A phenylalanine on one of the target's helices is the most distinctive feature of this site: a large, oily ring that six residues of the starting binder touch at once. The target is the ParB domain protein nuclease from *Thermofilum pendens*, and the binder is a nanobody, a single antibody domain that reaches its target mainly through three loops, CDR1, CDR2 and CDR3. Every structure and every verdict on binding here is computed; nothing has been measured.

Target sequence: MTVGFRGETVFPECCRHLFRSPELSGVINLERDFLCCAEDYPVALVPIGLLRPHEEVDPSRLRSLEEEILGAGYLERPVLVECETLIILDGHHRVAVLRKLGKTVVPALLVSYEDPCVSVDSWRSDWVVTKDLVIRAGFTGKLLPHKTSRHRLCFEVPEVRYPLSMLR
Starting nanobody sequence: QVKLQQSGGGLVQPGGSLRLSCAASESTSFLSPMGWYRQAPGNQRELVATIFISGLKLYADSVKGRFTISRDNAKNTVYLQMNNLEPGDTAVYYCNLKRYLEDGDTIDYWGQGTQVTVSS

Here is the predicted structure of the unmutated complex.
Amino acid sequence: MTVGFRGETVFPECCRHLFRSPELSGVINLERDFLCCAEDYPVALVPIGLLRPHEEVDPSRLRSLEEEILGAGYLERPVLVECETLIILDGHHRVAVLRKLGKTVVPALLVSYEDPCVSVDSWRSDWVVTKDLVIRAGFTGKLLPHKTSRHRLCFEVPEVRYPLSMLR
Amino acid sequence: QVKLQQSGGGLVQPGGSLRLSCAASESTSFLSPMGWYRQAPGNQRELVATIFISGLKLYADSVKGRFTISRDNAKNTVYLQMNNLEPGDTAVYYCNLKRYLEDGDTIDYWGQGTQVTVSS
């Protein structure tokens, strides 16, 4: 039996542990934090403190992105997060900006590395980037240089406005 | 609070095999990946393998293809199958459970350690 929340939306079982865990129930809440889906994958507010980066950020890009976000008043896309490890797959600069602005959550599209729909390669011609390398970097905290991993999905992620005012 | 009880280990010839196991005293959650580290005399403790609740696995490069980590969620137990052992695998092996806290900190729980010796 498929179980939905906030009406009719159902998302992959691999992400349900984030919303049903007794250890996280006060931190991540289905009624409060679920926003929508992209295909069958949930977009939800995820506590920034739980996320693990796997790449360094570029300080100049961080400054320019902060100006863009403050000027716009919203984010255009969710960050991409692996749902078991909570490693940031894409969106390190957006998370860093939100953290600097005092936000405690970020809109995140939650996906599973066990799903072949999620793939990774390299922005850099001299690097071989695999899922194992990304997991190792995020798990150990020994970060890759900025703009190293490039993640791809088998579907398009719609651009949706996430006003800063909705982020606690 | 969480106690990790290890078993297995011992002396083996190069090319041999050993199987380590580690039972946790409490059920683990997705916040609590389990794994194995090892420490040879004079060296820092290093990661060997980690397994997540989902079955995702991470191996040190030096053991890929030779070691296999697995888990039995019903028994709260992880296993490390070590094949084609080499003298460089000689170390004390420690079971680890890493618990992620809500504030981003972590707590590491360690087993008592078991000696693996690969004699030439």

Residue numbers simply count along each chain and do not follow an antibody numbering scheme. The phenylalanine is the target's Phe139. In the starting model it meets binder residues Pro33, Thr50, Phe52, Leu58, Lys98 and Tyr100. Nearby, the target's Glu84 lies against CDR1 and CDR2, while its Asp132 and Arg136 form salt bridges with the binder's Lys64 and Asp61. Each variant below is built on the best sequence so far, called the parent sequence, and replaces it only if predicted binding improves.

## Leucine at 30, tyrosine at 31

The first variant puts leucine in place of Phe30 and tyrosine in place of Leu31, both in CDR1. Its predicted affinity is far lower, so the parent sequence stands. In the parent, Phe30 packs against the target's His17, Leu18, Leu24 and Glu84, while Leu31 only grazes Leu24. The variant has no reliable modelled placement, so its new contacts cannot be read. Tyrosine's extra bulk may fit poorly, but the two changes are not separated.

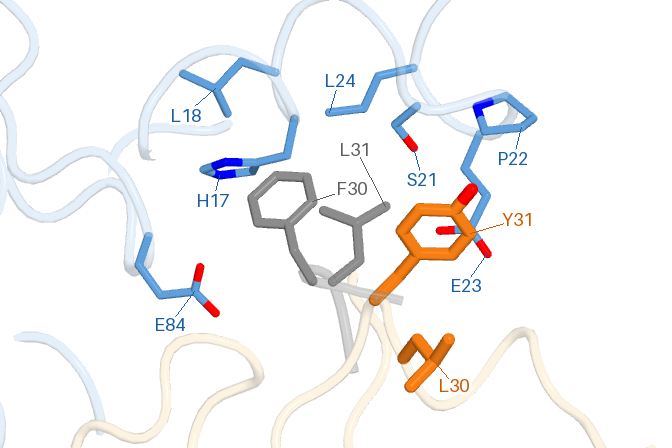
Leucine (orange) in place of Phe30 and tyrosine (orange) in place of Leu31, with the old side chains gray and target residues including His17, Leu24 and Glu84 blue. Throughout, dashed lines are the polar contacts of just the one model drawn; the text goes by what most predictions agree on, which may be fewer bonds.

## Asparagine at 30, glutamate at 55

Next come asparagine in place of Phe30 and, in CDR2, glutamate in place of Gly55. The pair is strongly disfavored by the calculation, and the parent sequence is kept. Phe30 has the same largely oily surroundings as before; Gly55 lies lightly against the target's Glu114. A polar side chain at 30 and a negative charge near Glu114 both look unfavorable, though the model gives no dependable view of either.

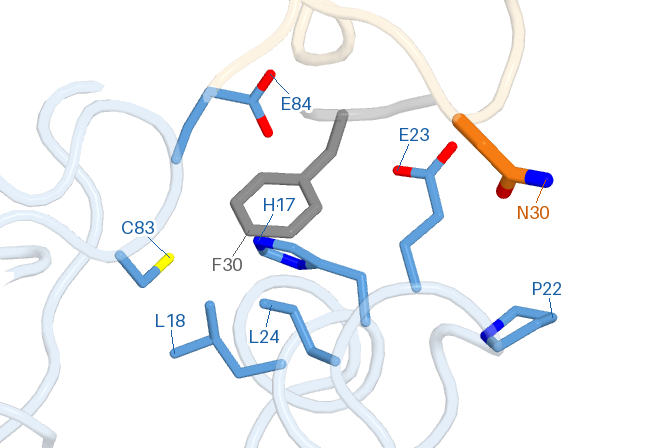
Asparagine in place of Phe30, near the target's Leu18, Leu24 and Glu84.

## Alanine at 56, arginine at 100

This variant carries alanine in place of Leu56 in CDR2 and arginine in place of Tyr100 in CDR3. It is inferior by the score and is not carried forward. Leu56 packs on the target's Glu84, and Tyr100 on Arg52 and Phe139. Alanine offers less surface for packing, which may contribute, but the new interface is too uncertain to show what either substitution does.

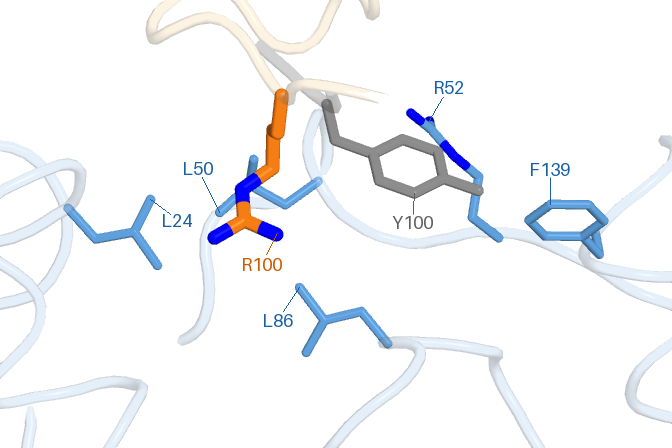
Arginine in place of Tyr100, near the target's Leu50, Arg52 and Phe139.

## Aspartate at 29, tyrosine at 30, tryptophan at 52

Three substitutions come together: aspartate in place of Ser29, tyrosine in place of Phe30, and tryptophan in place of Phe52. They are predicted to boost binding by a large margin, and the variant becomes the parent sequence. Trp52 keeps the old contacts with the target's Glu84, Thr85 and Phe139 and adds Ile135. Tyr30 keeps His17 and Glu84 but loses Leu18 and Leu24, and Asp29 just reaches Leu24. Nearby, Ser54 trades side-chain packing on Glu84 for a backbone hydrogen bond to it, and Leu56 loses its packing there. Tryptophan's larger aromatic surface probably helps, but the gain belongs to the trio.

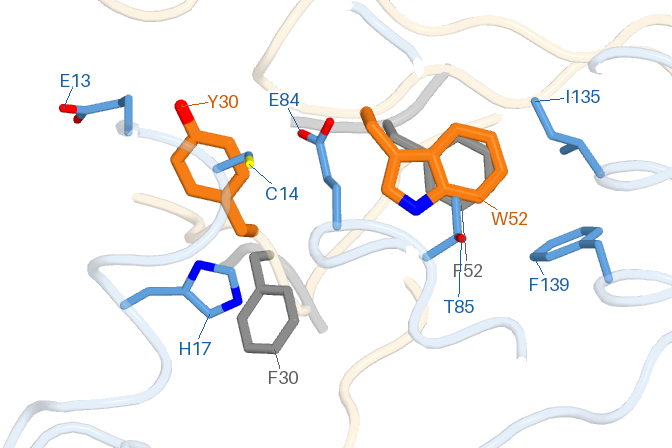
Tyrosine in place of Phe30 and tryptophan in place of Phe52, near the target's Glu84, Ile135 and Phe139.

## Glutamate at 30 and 100

Here glutamate stands in place of both Tyr30 and Tyr100. Predicted affinity is far lower, and the parent sequence remains. Tyr30 packs on the target's His17 and Glu84, so an acid there would probably meet repulsion from Glu84. Tyr100 packs on Arg52, where a negative charge might seem welcome; if it helps at all, it does not rescue the pair. The variant's own contacts cannot be modelled with confidence.

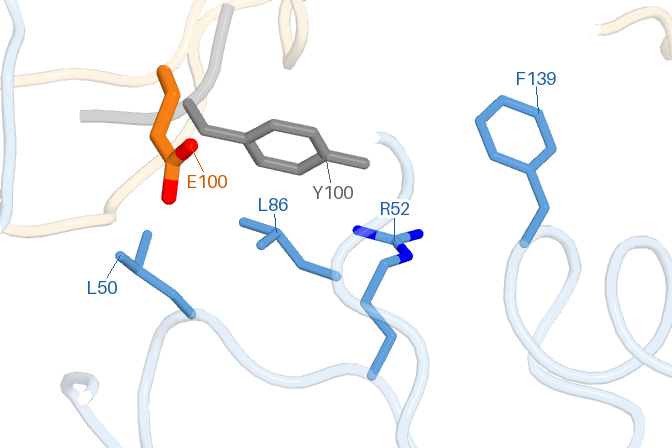
Glutamate in place of Tyr100, near the target's Leu50, Arg52 and Phe139.

## Glutamine at 31, phenylalanine at 104

Glutamine in place of Leu31 is paired with phenylalanine in place of Gly104, in CDR3. The combination is predicted to diminish binding severely, so it is dropped. Leu31 now packs against the target's His17, Leu18 and Leu86, and Gly104 lightly touches Gly49. Polar glutamine suits that oily pocket less well, and phenylalanine is much larger than the glycine it replaces. Either could be responsible, and the modelled position is unsettled.

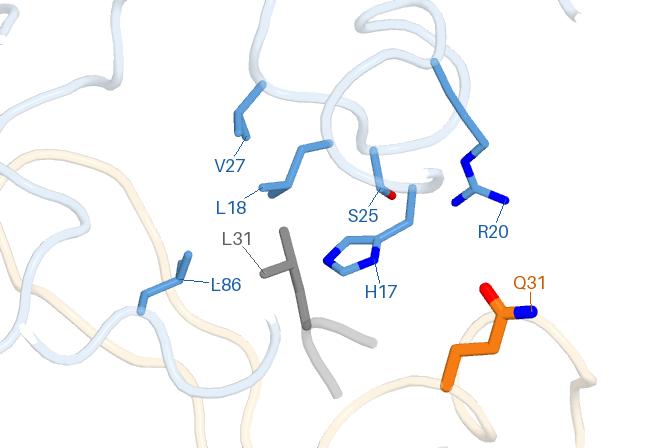
Glutamine in place of Leu31, near the target's His17, Leu18 and Leu86.

## Arginine at 100, glutamate at 106

Arginine again replaces Tyr100, this time with glutamate in place of Thr106, also in CDR3. The variant is superior by the score and becomes the parent sequence. Tyr100 packed only on the target's Arg52. Arg100's side chain hydrogen-bonds to the backbone of Gly49, Leu50 and Leu51 and packs on Leu50 and Arg52. Thr106 had no steady contact; Glu106 forms a salt bridge with Arg52. That negative charge may offset the closeness of two arginines, which would make the substitutions partners.

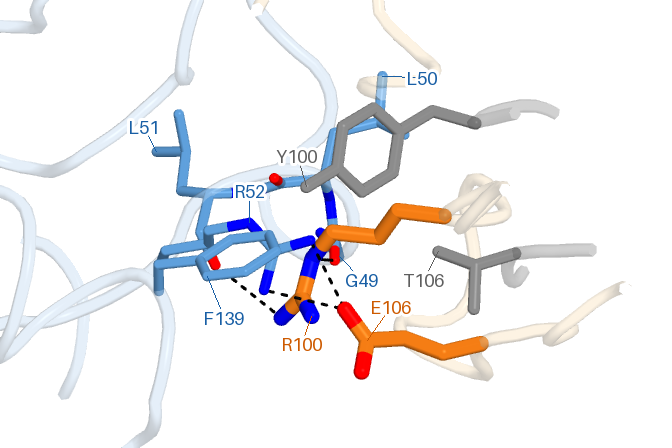
Arginine in place of Tyr100 and glutamate in place of Thr106, near the target's Gly49, Leu50 and Arg52.

## Methionine at 57, serine at 100

Methionine in place of Lys57, in CDR2, joins serine in place of Arg100. This pair is heavily disfavored by the calculation, and the parent sequence holds. Lys57 merely brushes the target's Asp132, whereas Arg100 makes the hydrogen bonds just described. Serine is probably too short to replace them. Methionine also removes a positive charge near an acid, and no trustworthy placement shows how much each loss matters.

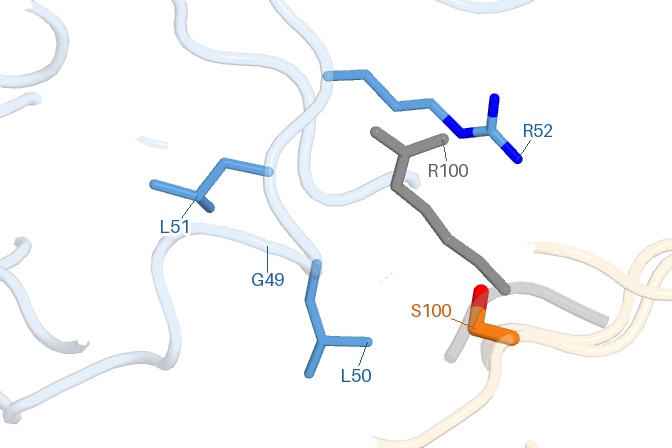
Serine in place of Arg100, near the target's Gly49, Leu50, Leu51 and Arg52.

## Threonine at 59, isoleucine at 100, tryptophan at 102

The edits here are threonine in place of Tyr59 in CDR2, and isoleucine in place of Arg100 and tryptophan in place of Glu102 in CDR3. The variant is inferior by the score and goes no further. Thr59 gains a backbone hydrogen bond to the target's Arg136. Trp102 keeps Glu102's packing on Pro47 and Leu50 and adds Leu30, but loses a backbone hydrogen bond with Gly49. Ile100 only grazes Leu50 and Arg52; its side chain cannot form hydrogen bonds, a likely part of the cost.

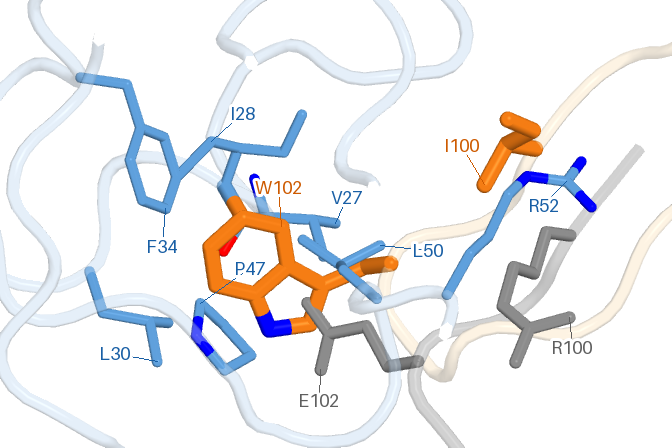
Tryptophan in place of Glu102 and isoleucine in place of Arg100, near the target's Leu30, Pro47, Leu50 and Arg52.

## Leucine at 33, aspartate at 102

Leucine in place of Pro33, in CDR1, is combined with aspartate in place of Glu102. Predicted affinity drops far below that of the parent sequence, which is retained. Leu33 still packs on the target's Phe139, as proline did. Asp102 loses the packing on Pro47 and Leu50 and the backbone bond with Gly49, leaving light contact with Gly49 and Leu50. Ser54 also swaps its backbone hydrogen bond to Glu84 for packing. Aspartate's shorter side chain may be the problem, but the contacts do not fully explain so large a fall.

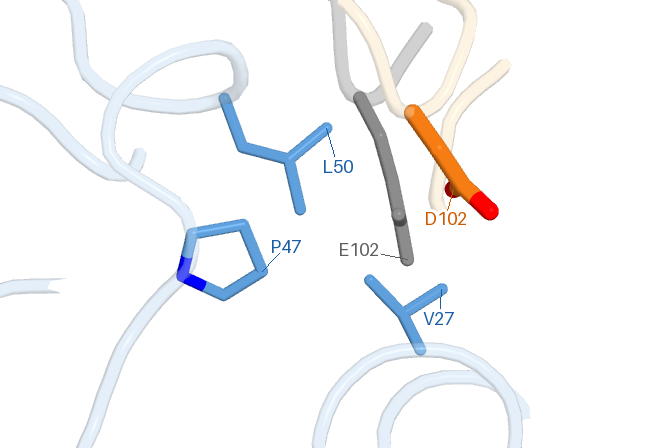
Aspartate in place of Glu102, near the target's Pro47 and Leu50.

## Arginine at 54, proline at 100, tyrosine at 107

This variant has arginine in place of Ser54 in CDR2, proline in place of Arg100, and tyrosine in place of Ile107 in CDR3. Its predicted affinity is essentially unchanged, so the parent sequence stays. Arg54 keeps the backbone hydrogen bond to the target's Glu84, while its side chain bonds to the backbone of Arg20 and to Ser21. Pro100 gives up arginine's hydrogen bonds and barely meets Arg52. Position 107 has no steady contact before or after. Elsewhere, Tyr30 shifts from His17 to Cys83, and the backbone bond to Glu84 passes from Ile53 to Gly55. The gains at 54 may balance the losses at 100.

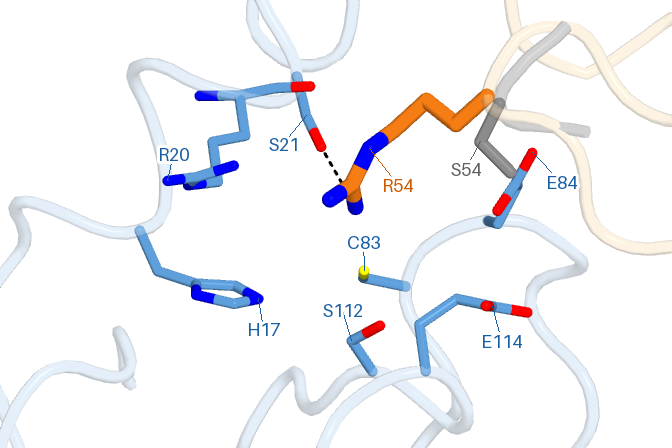
Arginine in place of Ser54, near the target's Arg20, Ser21 and Glu84.

## Alanine at 50, asparagine at 100

Alanine in place of Thr50, in CDR2, accompanies asparagine in place of Arg100. The result is plainly disfavored by the calculation and is set aside. Ala50 still packs on the target's Phe139, as threonine did. Asn100 keeps a single side-chain hydrogen bond, to the backbone of Leu50, where arginine also reached Gly49 and Leu51. Asparagine's shorter reach plausibly accounts for part of the loss.

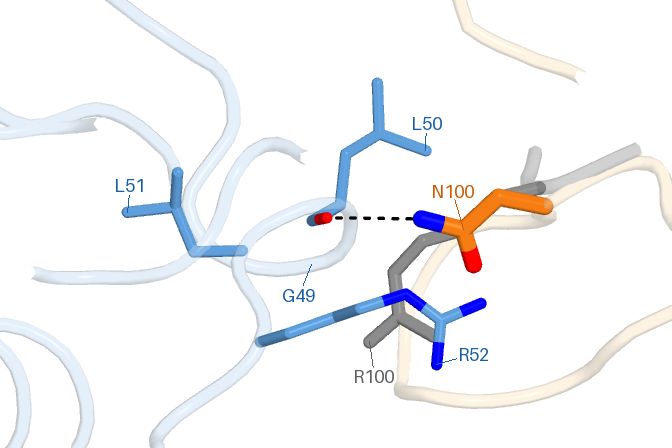
Asparagine in place of Arg100, near the target's Gly49, Leu50, Leu51 and Arg52.

## Aspartate at 31, isoleucine at 101

Aspartate goes in place of Leu31 and isoleucine in place of Leu101, in CDR3. Together they are predicted to diminish binding drastically, and the parent sequence is unchanged. Leu31 packs against the target's Leu18, Val27 and Leu86; Leu101 only skims Gly49 and Leu50. A charged side chain is a poor match for three oily ones, the likelier source of trouble, although the variant's position is too uncertain to confirm it.

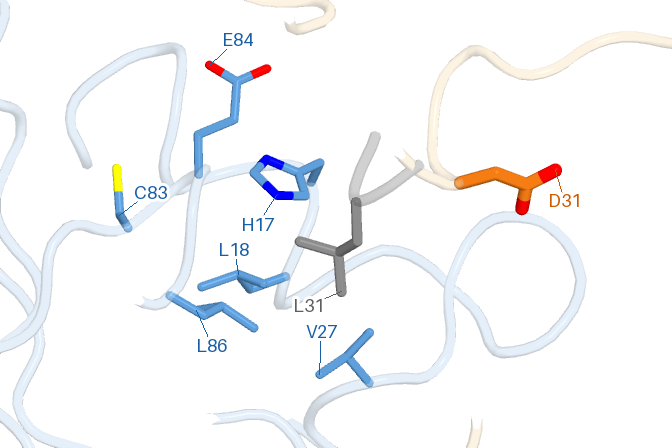
Aspartate in place of Leu31, near the target's Leu18, Val27 and Leu86.

## Arginine at 54, serine at 103

Arginine returns in place of Ser54, now with serine in place of Asp103, in CDR3. The variant is superior by the score and becomes the parent sequence. Arg54 retains the backbone hydrogen bond to the target's Glu84 and packs its longer side chain on that residue, whose opposite charge probably suits it. Ser103 touches Gly49 as lightly as aspartate did. Leu56 regains packing on Glu84, and Gly55 takes over Ile53's backbone bond to it, while Gly104 loses one with Gly49. Serine's share remains unknown.

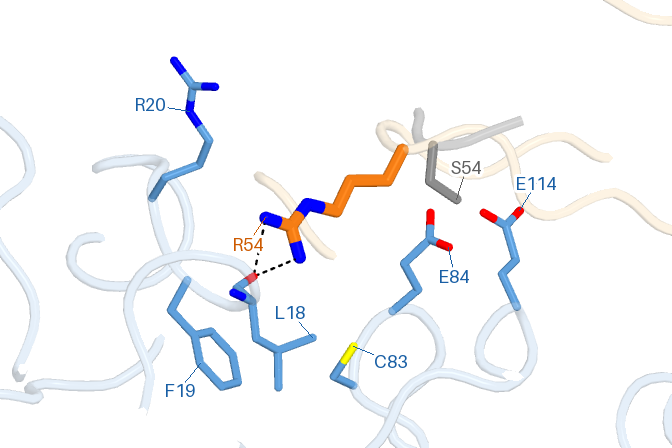
Arginine in place of Ser54, near the target's Arg20, Cys83 and Glu84.

## Arginine at 59, leucine at 104

Now arginine replaces Tyr59 and leucine replaces Gly104. Predicted affinity is lower, and the variant is not adopted. Tyr59 makes a backbone hydrogen bond to the target's Arg136; Arg59 loses it and only brushes that residue, whose like charge is probably unwelcome. Leu104 gains packing on Gly49 and Leu50, yet Leu58 loses Phe139 and Glu102 loses Pro47. The added contact at 104 does not make up for the rest.

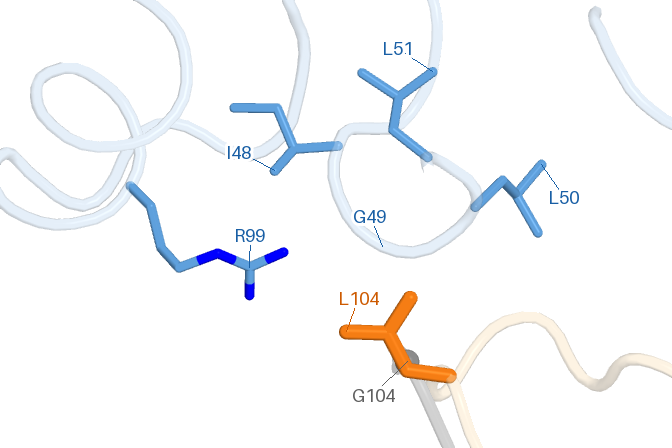
Leucine in place of Gly104, near the target's Gly49 and Leu50.

## Asparagine at 56, tyrosine at 100

Asparagine in place of Leu56 comes with tyrosine in place of Arg100. The calculation rates this pair inferior, leaving the parent sequence in place. Asn56 exchanges packing on the target's Glu84 for a hydrogen bond to it, keeps Ile135 and adds Thr85. Tyr100 packs on Arg52 but loses every hydrogen bond that Arg100 makes to the target backbone, a probable cost. Leu58 also loses Ile135, and the backbone bond to Glu84 moves from Gly55 back to Ile53.

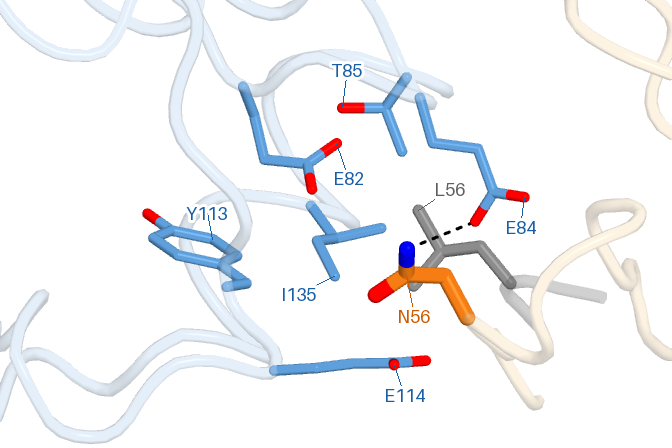
Asparagine in place of Leu56, near the target's Glu84, Thr85 and Ile135.

## Leucine at 30, phenylalanine at 58

Leucine in place of Tyr30 is tested with phenylalanine in place of Leu58, in CDR2. Predicted binding is about level with that of the parent sequence, which is kept. Leu30 holds the target's Glu23 and Glu84 and exchanges Leu24 for Val27 and Leu86. Phe58 holds Ile135 and Arg136, gaining Asp132 but losing Phe139. Arg54 gains a hydrogen bond to Ser21, while Tyr59 loses its backbone bond to Arg136. Both new side chains remain oily, which may be why the balance barely moves.

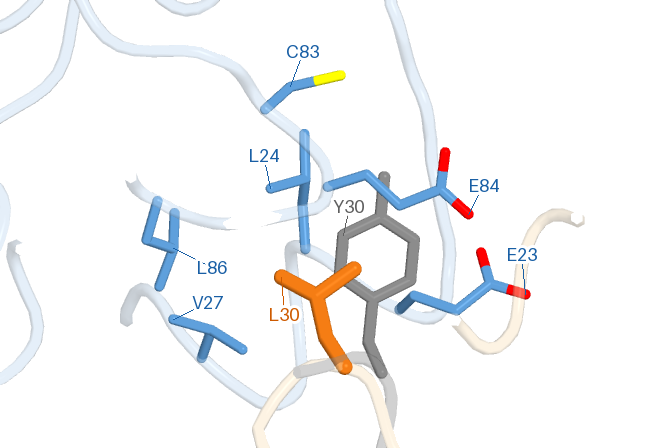
Leucine in place of Tyr30, near the target's Glu23, Val27, Glu84 and Leu86.

## Glutamate at 56, leucine at 104

Glutamate in place of Leu56 is joined by leucine in place of Gly104. The pair is far inferior by the score, and the parent sequence survives. Leu56 packs on the target's Glu84 and Ile135, so glutamate would bring a second negative charge up to Glu84, where repulsion is likely. Gly104 lies lightly on Gly49. No dependable arrangement emerges for the variant, and leucine at 104 may share the blame.

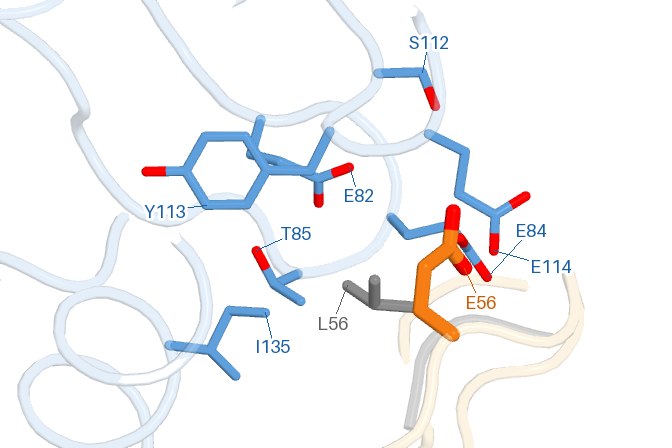
Glutamate in place of Leu56, near the target's Glu84, Thr85 and Ile135.

## What this target wants

The best design overall is the parent sequence left standing, the one that gained Arg54 and Ser103. It differs from the start by Asp29, Tyr30, Trp52, Arg54, Arg100, Ser103 and Glu106, and its predicted affinity is far higher.

Final nanobody sequence: QVKLQQSGGGLVQPGGSLRLSCAASESTDYLSPMGWYRQAPGNQRELVATIWIRGLKLYADSVKGRFTISRDNAKNTVYLQMNNLEPGDTAVYYCNLKRRLESGDEIDYWGQGTQVTVSS

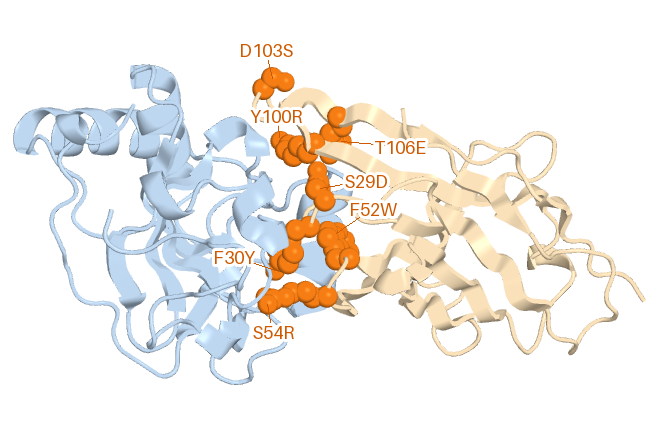
The whole final complex, with the target pale blue, the binder pale orange, and the side chains that differ from the start shown as orange spheres.

Around the target's Phe139, the predictions favor a broad, mostly oily surface: Pro33, Thr50, Trp52 and Leu58, with Leu47 and Lys98 alongside. Tryptophan at 52 arrives with the largest gain, though in company. In CDR1, position 31 calls for leucine against Val27 and Leu86; tyrosine, glutamine and aspartate all accompany severe losses. Position 30 accepts tyrosine and, in one pairing, leucine, but asparagine and glutamate fare badly.

Beside the target's Glu84, the predictions favor arginine at 54 and leucine at 56. Alanine, asparagine and glutamate at 56 all come with lower predicted affinity, and extra acids near Glu84 are best avoided. In CDR3, a long side chain that can hydrogen-bond to the backbone of Gly49, Leu50 and Leu51 looks valuable: arginine at 100, backed by glutamate at 106 facing Arg52. Serine, isoleucine, asparagine and tyrosine at 100 all appear in weaker variants; proline merely breaks even alongside Arg54. Glutamate at 102 and glycine at 104 are also worth keeping, since every replacement tried there sits in a disfavored variant.

The salt bridges from Asp61 to Arg136 and from Lys64 to Asp132 persist in the final model but are never tested by substitution. Because every variant changes at least two residues, these preferences are guides to the next design, not isolated effects.